# Editing a minibinder against a HicB family protein

The starting design is a 94-residue minibinder that lays its first strand alongside a strand of its target, a HicB family protein from Alphaproteobacteria. All structures and outcomes here are model predictions, not laboratory findings.

Target sequence: MTTSLEYMGCTGSVEFSAEDGVFHGRLLAIRDLVTYEADDRHGLTAAFREAVDDYLALVGEDTQRPHDGATSNDAADTS

Starting design: SPYAAYMILKKSDNGIDLRIKNRNGKEIDILFNELLEELKEMREGDGIDVVEDFRELIEEMKKIFLEDGSPSYTMFEELIESLYEEFKEWLKRQ

The two are predicted to dock like this:
């Protein structure tokens, strides 16, 4: 059973609510609340991706987190 | 053709930013930072009114949601619980 979605570095859950008759989920491992829902799994993937796009825009996604990513002149074995 | 709904509740030092997109493609973008600052101003005059103003806002959001039928009732209740938790934390910092 597929239990997660991934897009743009974000992971989201996949659940079904029998009470509401909808698929729904939320982004995992973040401090904010981001949820999405749809009537079928195809729609759920679309909702997830749109939610991620908007969330990253709200965060003001700078390329810069103070993380490495870029290789400077590390080890003698690379570069 | 919008067939999906989602919501984003993003916390900041001064409050929360809420964005909701309904299945009709209707977007609701609320900057709770501004709302919380207005509530803070009212609290300095009538502390108890701040809580009631927040409840009235939540009830107005319910009306808007139910009118459009999206997102689902379960998702809306999750939103409301999260907003009340953030409101309580915001009150502690005042």
């Amino acid at each position: 059973m597929t239990t997660s979605l991934e897009y743009m570095g974000c992971t989201g859950s996949v659940e079904f609510s029998a009470e509401d008759g909808v698929f729904h989920g939320r982004l995992l491992a973040i401090r904010d609340l981001v949820t999405y829902e749809a009537d079928d799994r195809h729609g759920l993937t679309a909702a997830f991706r749109e939610a991620v796009d908007d969330y990253l825009a709200l965060v003001g996604e700078d390329t810069q987190r103070p993380h490495d990513g870029a290789t400077s002149n590390d080890a003698a074995d690379t570069s | 053709s919008p067939y999906a709904a989602y919501m984003i509740l993003k916390k900041s030092d001064n409050g929360i930013d809420l964005r909701i997109k309904n299945r009709n493609g209707k977007e609701i973008d609320i900057l709770f930072n501004e709302l919380l600052e207005e509530l803070k101003e009212m609290r300095e005059g009538d502390g108890i009114d701040v809580v009631e103003d927040f409840r009235e806002l939540i009830e107005e959001m319910k009306k808007i949601f139910l009118e459009d039928g999206s997102p689902s009732y379960t998702m809306f209740e999750e939103l409301i619980e999260s907003l009340y938790e953030e409101f309580k934390e915001w009150l502690k910092r005042q």

Binder A5, M7 and L9 form backbone hydrogen bonds with target E37, T35 and L33. Between them, binder Y6 and I8 rest against the target's strand and helix. Binder S72 and T74 hydrogen-bond to target E37 and D20, respectively. All edits are to the binder.

## Round 1

With M7->N, I8->Y and M75->H, the variant scores far below the starting design. No reliable pose emerges. The original side chains all pack against the target, I8 among target V34, D54, Y55 and L58, so added bulk or polarity may disturb the fit.

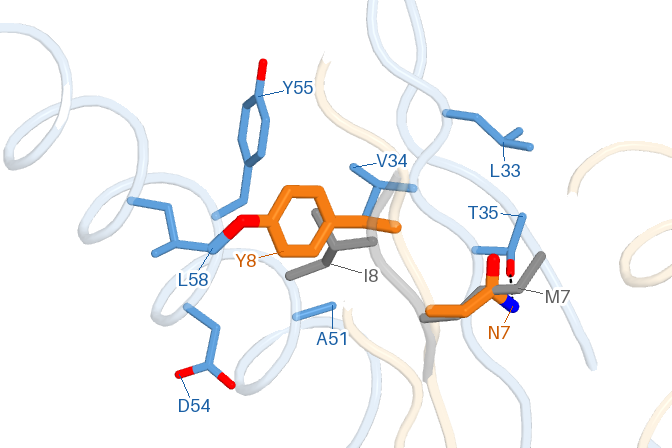
I8->Y and M7->N near target V34, T35 and Y55, with old side chains gray, new ones orange and target residues blue. In every panel, a dashed line is a polar contact in that particular model; the discussion ignores those that don't recur across predictions.

## Round 2

Y6->V, I8->M and R23->L leave predicted binding about the same. Valine touches target A47 and A51 but lacks tyrosine's hydrogen bond to target D54, while methionine keeps isoleucine's partners. Salt bridges from R23 to target E37 and D39 disappear. Binder Y3 gains contacts with target V22 and E37, perhaps compensating.

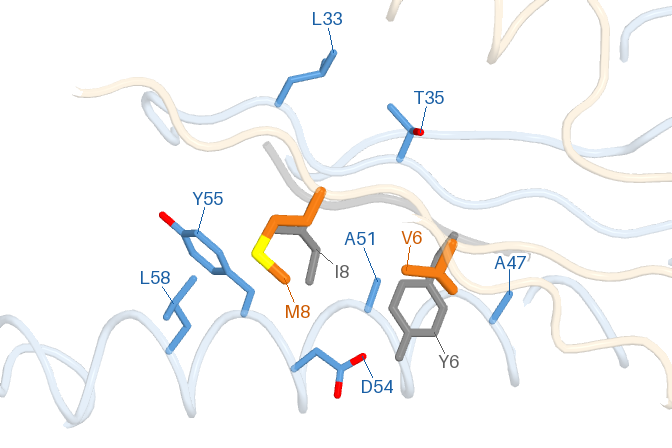
Y6->V and I8->M beside target A47, A51, Y55 and L58.

## Round 3

M7->I, R23->K and S70->L score about level with the start. Isoleucine preserves the backbone bond to target T35, and neither K23 nor L70 makes lasting contact. Binder E78 loses its salt bridge to target R26, while binder Y3 engages target E37.

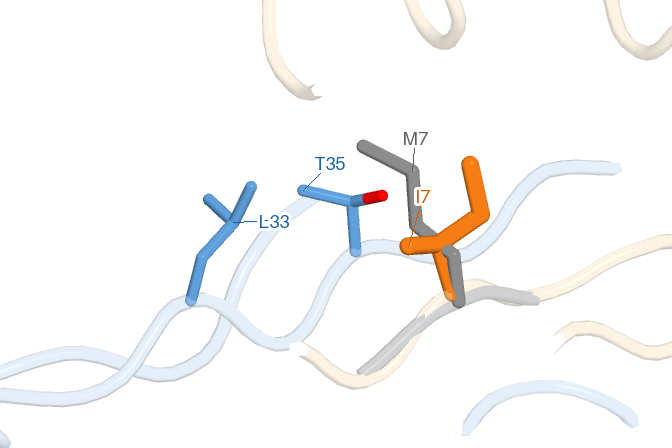
M7->I next to target L33 and T35.

## Round 4

A variant carrying A4->P, I8->Q and K10->R is expected to be a weaker binder. Proline still touches target A47, and arginine adds a salt bridge to target D62. Glutamine, however, loses isoleucine's contacts with target D54 and L58. Its amide may suit this largely nonpolar patch poorly, and proline may strain the strand.

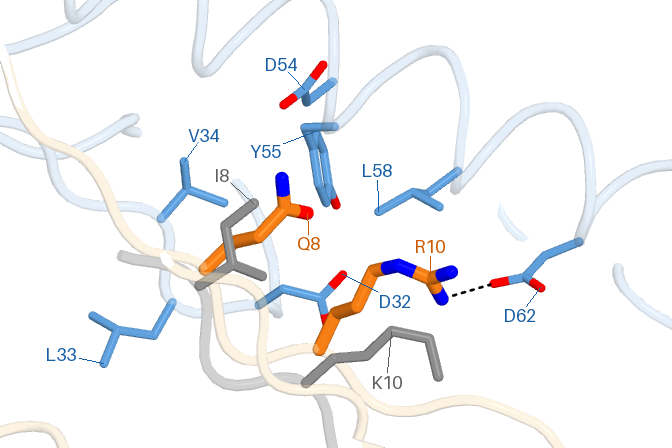
I8->Q and K10->R among target V34, Y55, L58 and D62.

## Round 5

Together, I8->F, R19->P and Y73->W are predicted to destabilize the complex greatly. The binder cannot be placed with confidence. Both I8 and R19 originally contact target D54 and L58; phenylalanine may crowd that site, and proline may disrupt the binder's second strand.

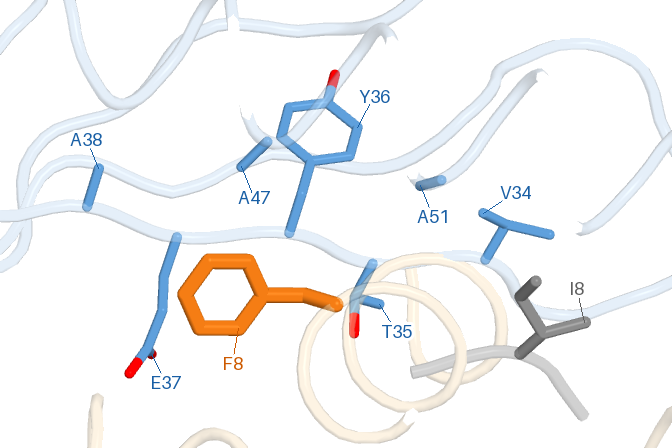
I8->F, overlaid on the earlier pose, with target V34, Y36 and A51.

## Round 6

M7->L, K10->R and R23->E make little difference to predicted stability. Leucine keeps the backbone bond and touches target L33, while arginine retains lysine's partners. The salt bridges of binder positions 21, 23 and 78 vanish, possibly offset by new hydrogen bonds from binder Y3 to target E37 and D39.

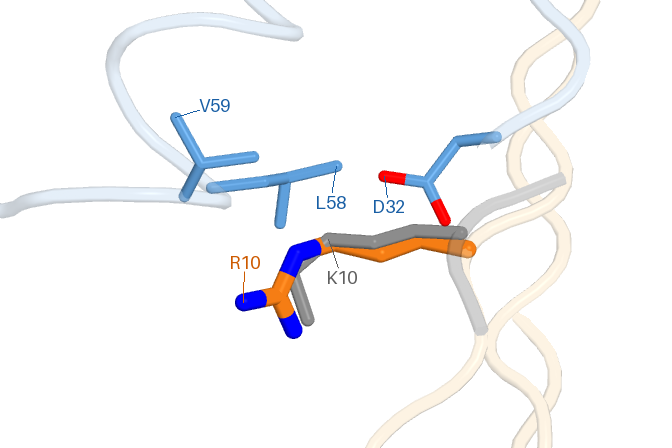
K10->R alongside target D32, L58 and V59.

## Round 7

The combination Y6->Q, M7->E and R23->Q scores far below the start. Without a dependable pose, the cause is uncertain. The edits remove an aromatic ring from target Y36 and A51 and make the binder more negative against an acidic surface.

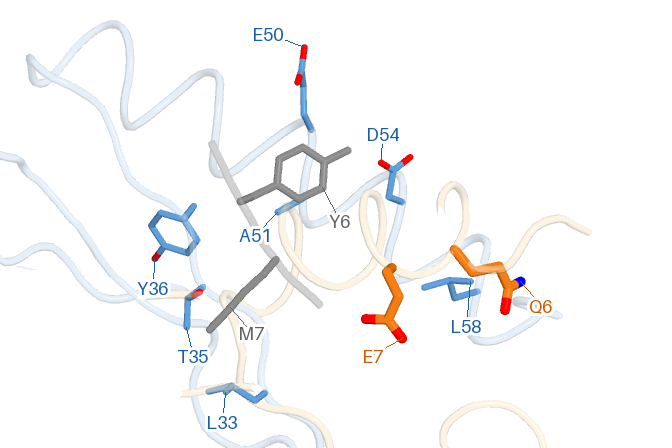
Y6->Q and M7->E, overlaid on the earlier pose, near target T35, Y36 and D54.

## Round 8

A5->L, S72->Y and M75->K are predicted to destabilize the complex. Leucine keeps alanine's contacts. Tyrosine trades serine's hydrogen bonds to target E37 for one to target D39, and lysine gives up methionine's packing along the target strand. Binder T74 also loses its bonds to target D20, suggesting that this flank is unsettled.

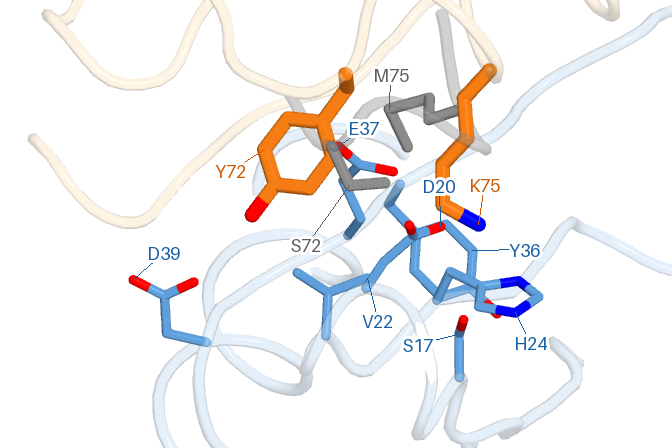
S72->Y and M75->K facing target D20, V22, E37 and D39.

## Round 9

Predicted binding holds roughly steady with Y6->F, L9->Y and R23->Q. Phenylalanine keeps the ring's packing without the hydrogen bond to target D54, and Y9 maintains the backbone pairing. As the R23 salt bridges go, binder Y3 again meets target V22 and E37.

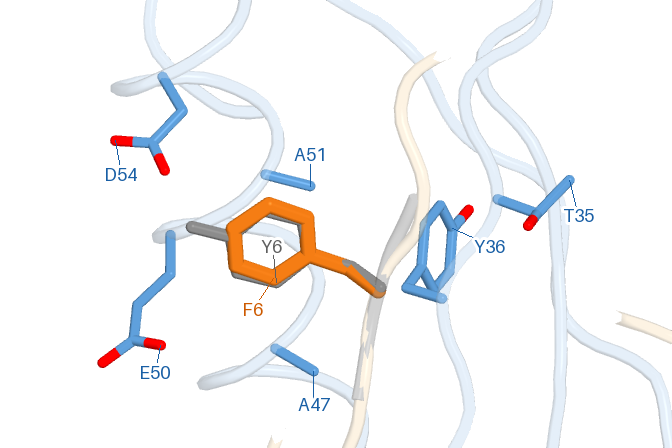
Y6->F against target Y36, E50, A51 and D54.

## Round 10

Y6->P, L9->N and S82->H are expected to give a much weaker binder. No trustworthy pose is found. Proline removes the aromatic packing and a backbone NH within the pairing strand, a plausible cause, though the other edits may contribute.

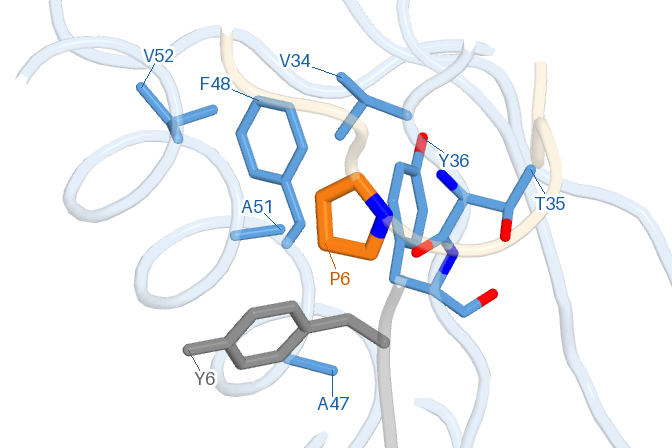
Y6->P, overlaid on the earlier pose, near target Y36, A47 and A51.

## Round 11

With Y3->K, A4->S and R19->H, the variant scores above the start and becomes the working design. K3 forms a backbone hydrogen bond with target D39, which tyrosine only grazes, and position 4 shifts from target A47 to A38. Histidine replaces arginine's packing with a hydrogen bond to target D54, and binder L9 gains packing against target L33. Longer strand pairing may help, but no edit is tested alone.

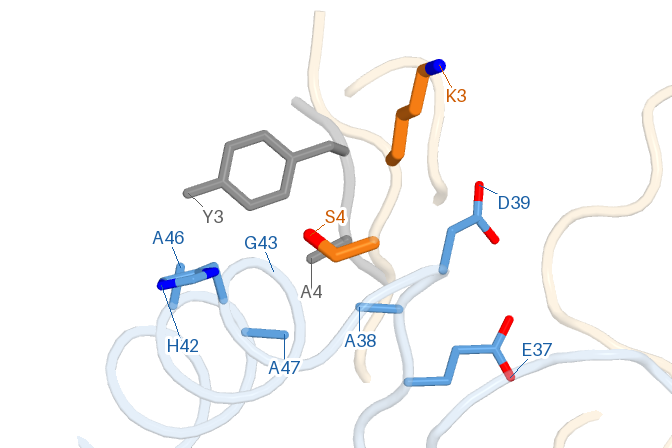
A4->S and Y3->K by target A38, D39 and A47.

## Round 12

L66->V, T74->V and W90->E score below the working design. V74 touches target H24 and keeps its backbone bond to target D20, but lacks the hydroxyl for the side-chain bond. Binder L9 loses its new packing. Positions 66 and 90 make no lasting target contact, so any effect there probably acts through the binder's fold.

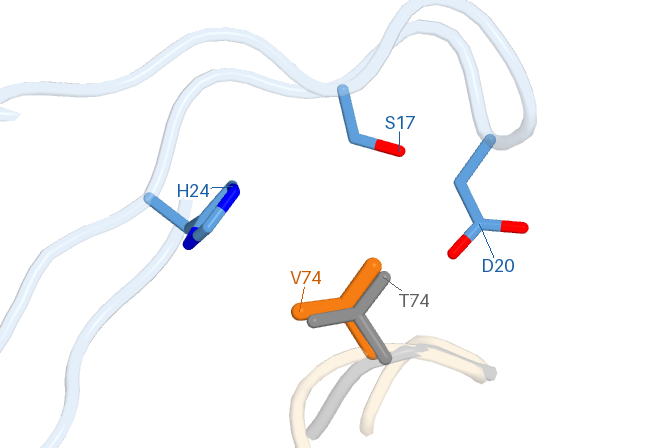
T74->V near target S17, D20 and H24.

## Round 13

S4->Q, M7->K and S72->H are predicted to destabilize the complex severely. Glutamine adds contact with target A47, but lysine loses methionine's packing against target T35, and histidine loses serine's hydrogen bonds to target E37. Bonds from binder K3 and T74 to target D39 and D20 also break. As in round 8, a bulky residue 72 may displace T74.

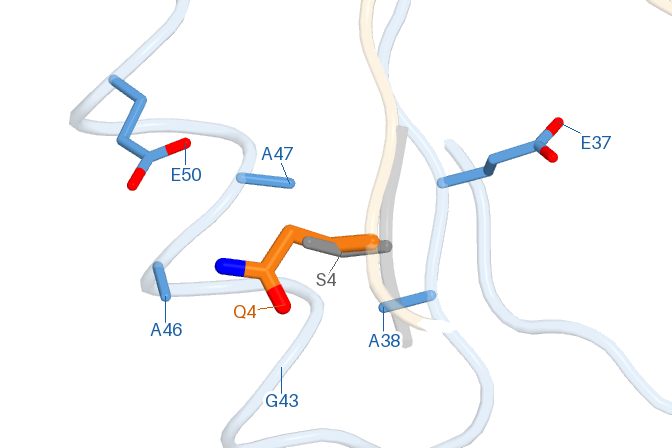
S4->Q beside target A38 and A47.

## Round 14

The variant with A5->F, Y6->V and S72->Y is expected to be a far weaker binder. Its placement is unresolved. Since V6 is tolerated in round 2, suspicion falls more on the large rings replacing two small residues against target E37.

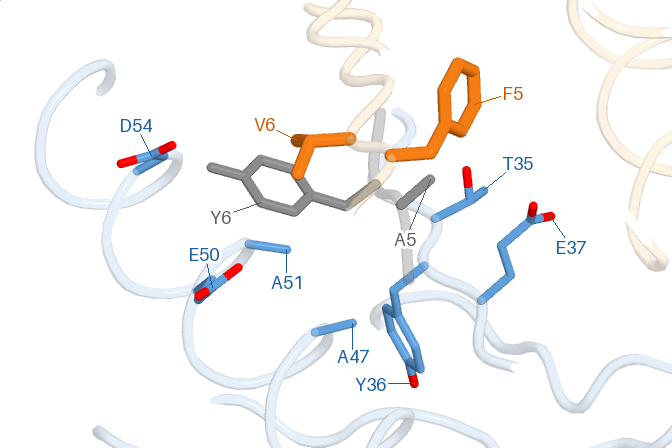
Y6->V and A5->F, overlaid on the earlier pose, with target Y36, E37 and A51.

## Round 15

A5->D, M7->K and K11->R score far below the working design. Their backbone bonds survive, but D5 lies near target E37 and R11 near target R31, both like-charge pairs that probably repel. Lysine again loses the packing against target T35. The pose shifts, and binder H19 and R23 lose their polar contacts.

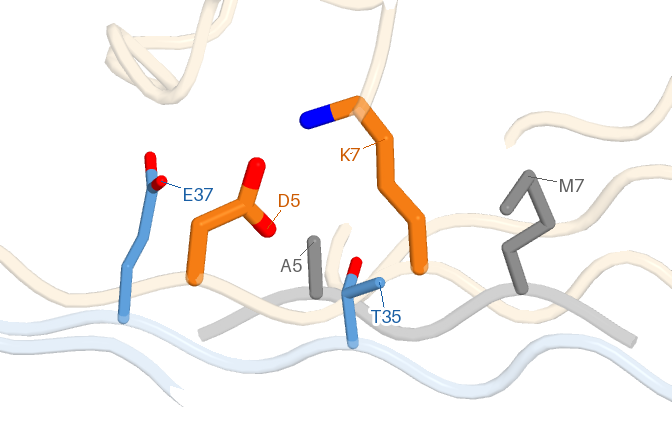
A5->D and M7->K near target T35 and E37, with the old binder overlaid on the new pose.

## Round 16

K10->R, P71->I and E78->Q are predicted to stabilize the complex, and all three enter the working design. K10 already forms a salt bridge with target D62; arginine's broader charged group keeps it, adds one to target D32 and bonds to the backbone of target L58. R10 also packs against target Y55. Q78 exchanges the salt bridge to target R26 for packing and a hydrogen bond with target T35, while position 71 still only brushes target E37. Binder H19 loses its bond to target D54.

R10 also appears in rounds 4 and 6 without a gain, so it cannot take sole credit.

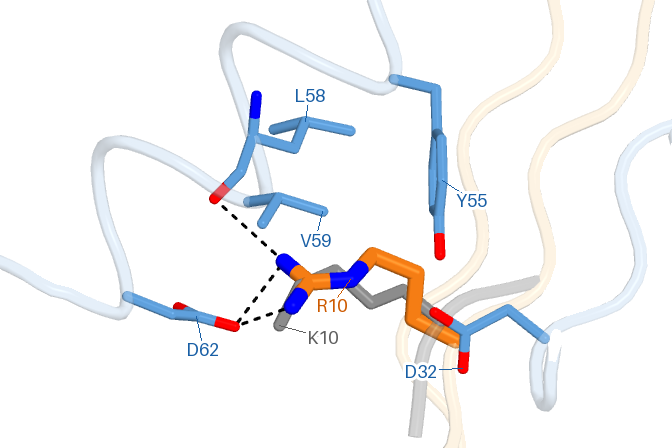
K10->R among target D32, Y55, L58 and D62.

## Round 17

K3->N, Y6->R and I8->L score about even with the working design, which is retained. Position 3 makes only glancing contact either way. Arginine keeps much of tyrosine's packing and forms salt bridges with target E50 and D54, although binder K21 loses its own to E50. Leucine holds target Y55 and L58 but releases V34 and D54.

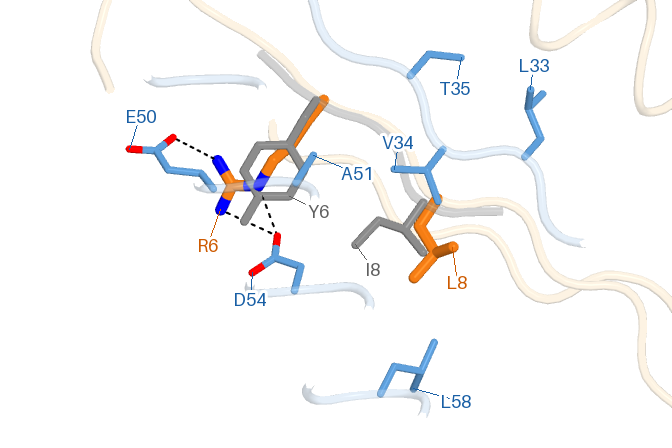
Y6->R and I8->L facing target E50, D54 and L58.

## Round 18

Y6->F, K21->F and R23->M are expected to yield a much weaker binder and are not kept. F6 packs as before without the hydrogen bond, while the salt bridges to target E50, E37 and D39 disappear. Earlier rounds tolerate these losses, so contacts alone do not explain the drop.

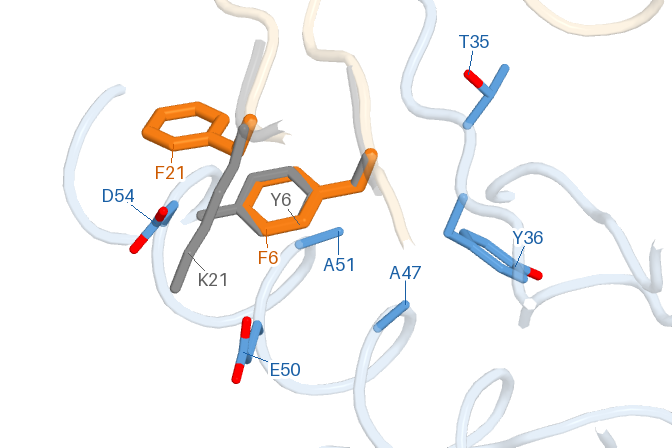
Y6->F and K21->F near target Y36, E50 and D54.

## The final design and what the target wants

The best design carries Y3->K, A4->S and R19->H from round 11 and K10->R, P71->I and E78->Q from round 16. It scores far above the start, with a confidently predicted interface.

Final design: SPKSAYMILRKSDNGIDLHIKNRNGKEIDILFNELLEELKEMREGDGIDVVEDFRELIEEMKKIFLEDGSISYTMFEQLIESLYEEFKEWLKRQ

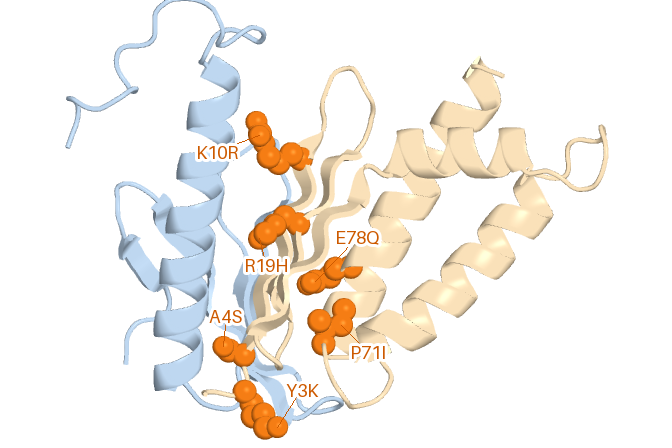
The final complex, with the target pale blue, the binder pale orange and side chains changed from the start as orange spheres.

The predictions favor an intact binder strand at positions 5 to 11, paired with target D32 to E37. Position 6 suits an aromatic ring, though valine and arginine are tolerated in some combinations. Position 8 suits isoleucine, methionine or leucine against target Y55 and L58, and position 7 also does best with these nonpolar residues. In the best design, R10 reaches target D32 and D62, and Q78 bonds to target T35.

Near target E37 and D20, the favored set is small A5, hydroxyl-bearing S72 and T74, and nonpolar M75, while the R23 salt bridges appear dispensable. Because edits come in groups, the cautions are inferences: avoid proline within strands, aromatic or polar residues at 8, charge at 5 or 7, bulk at 72, and making both 21 and 23 nonpolar.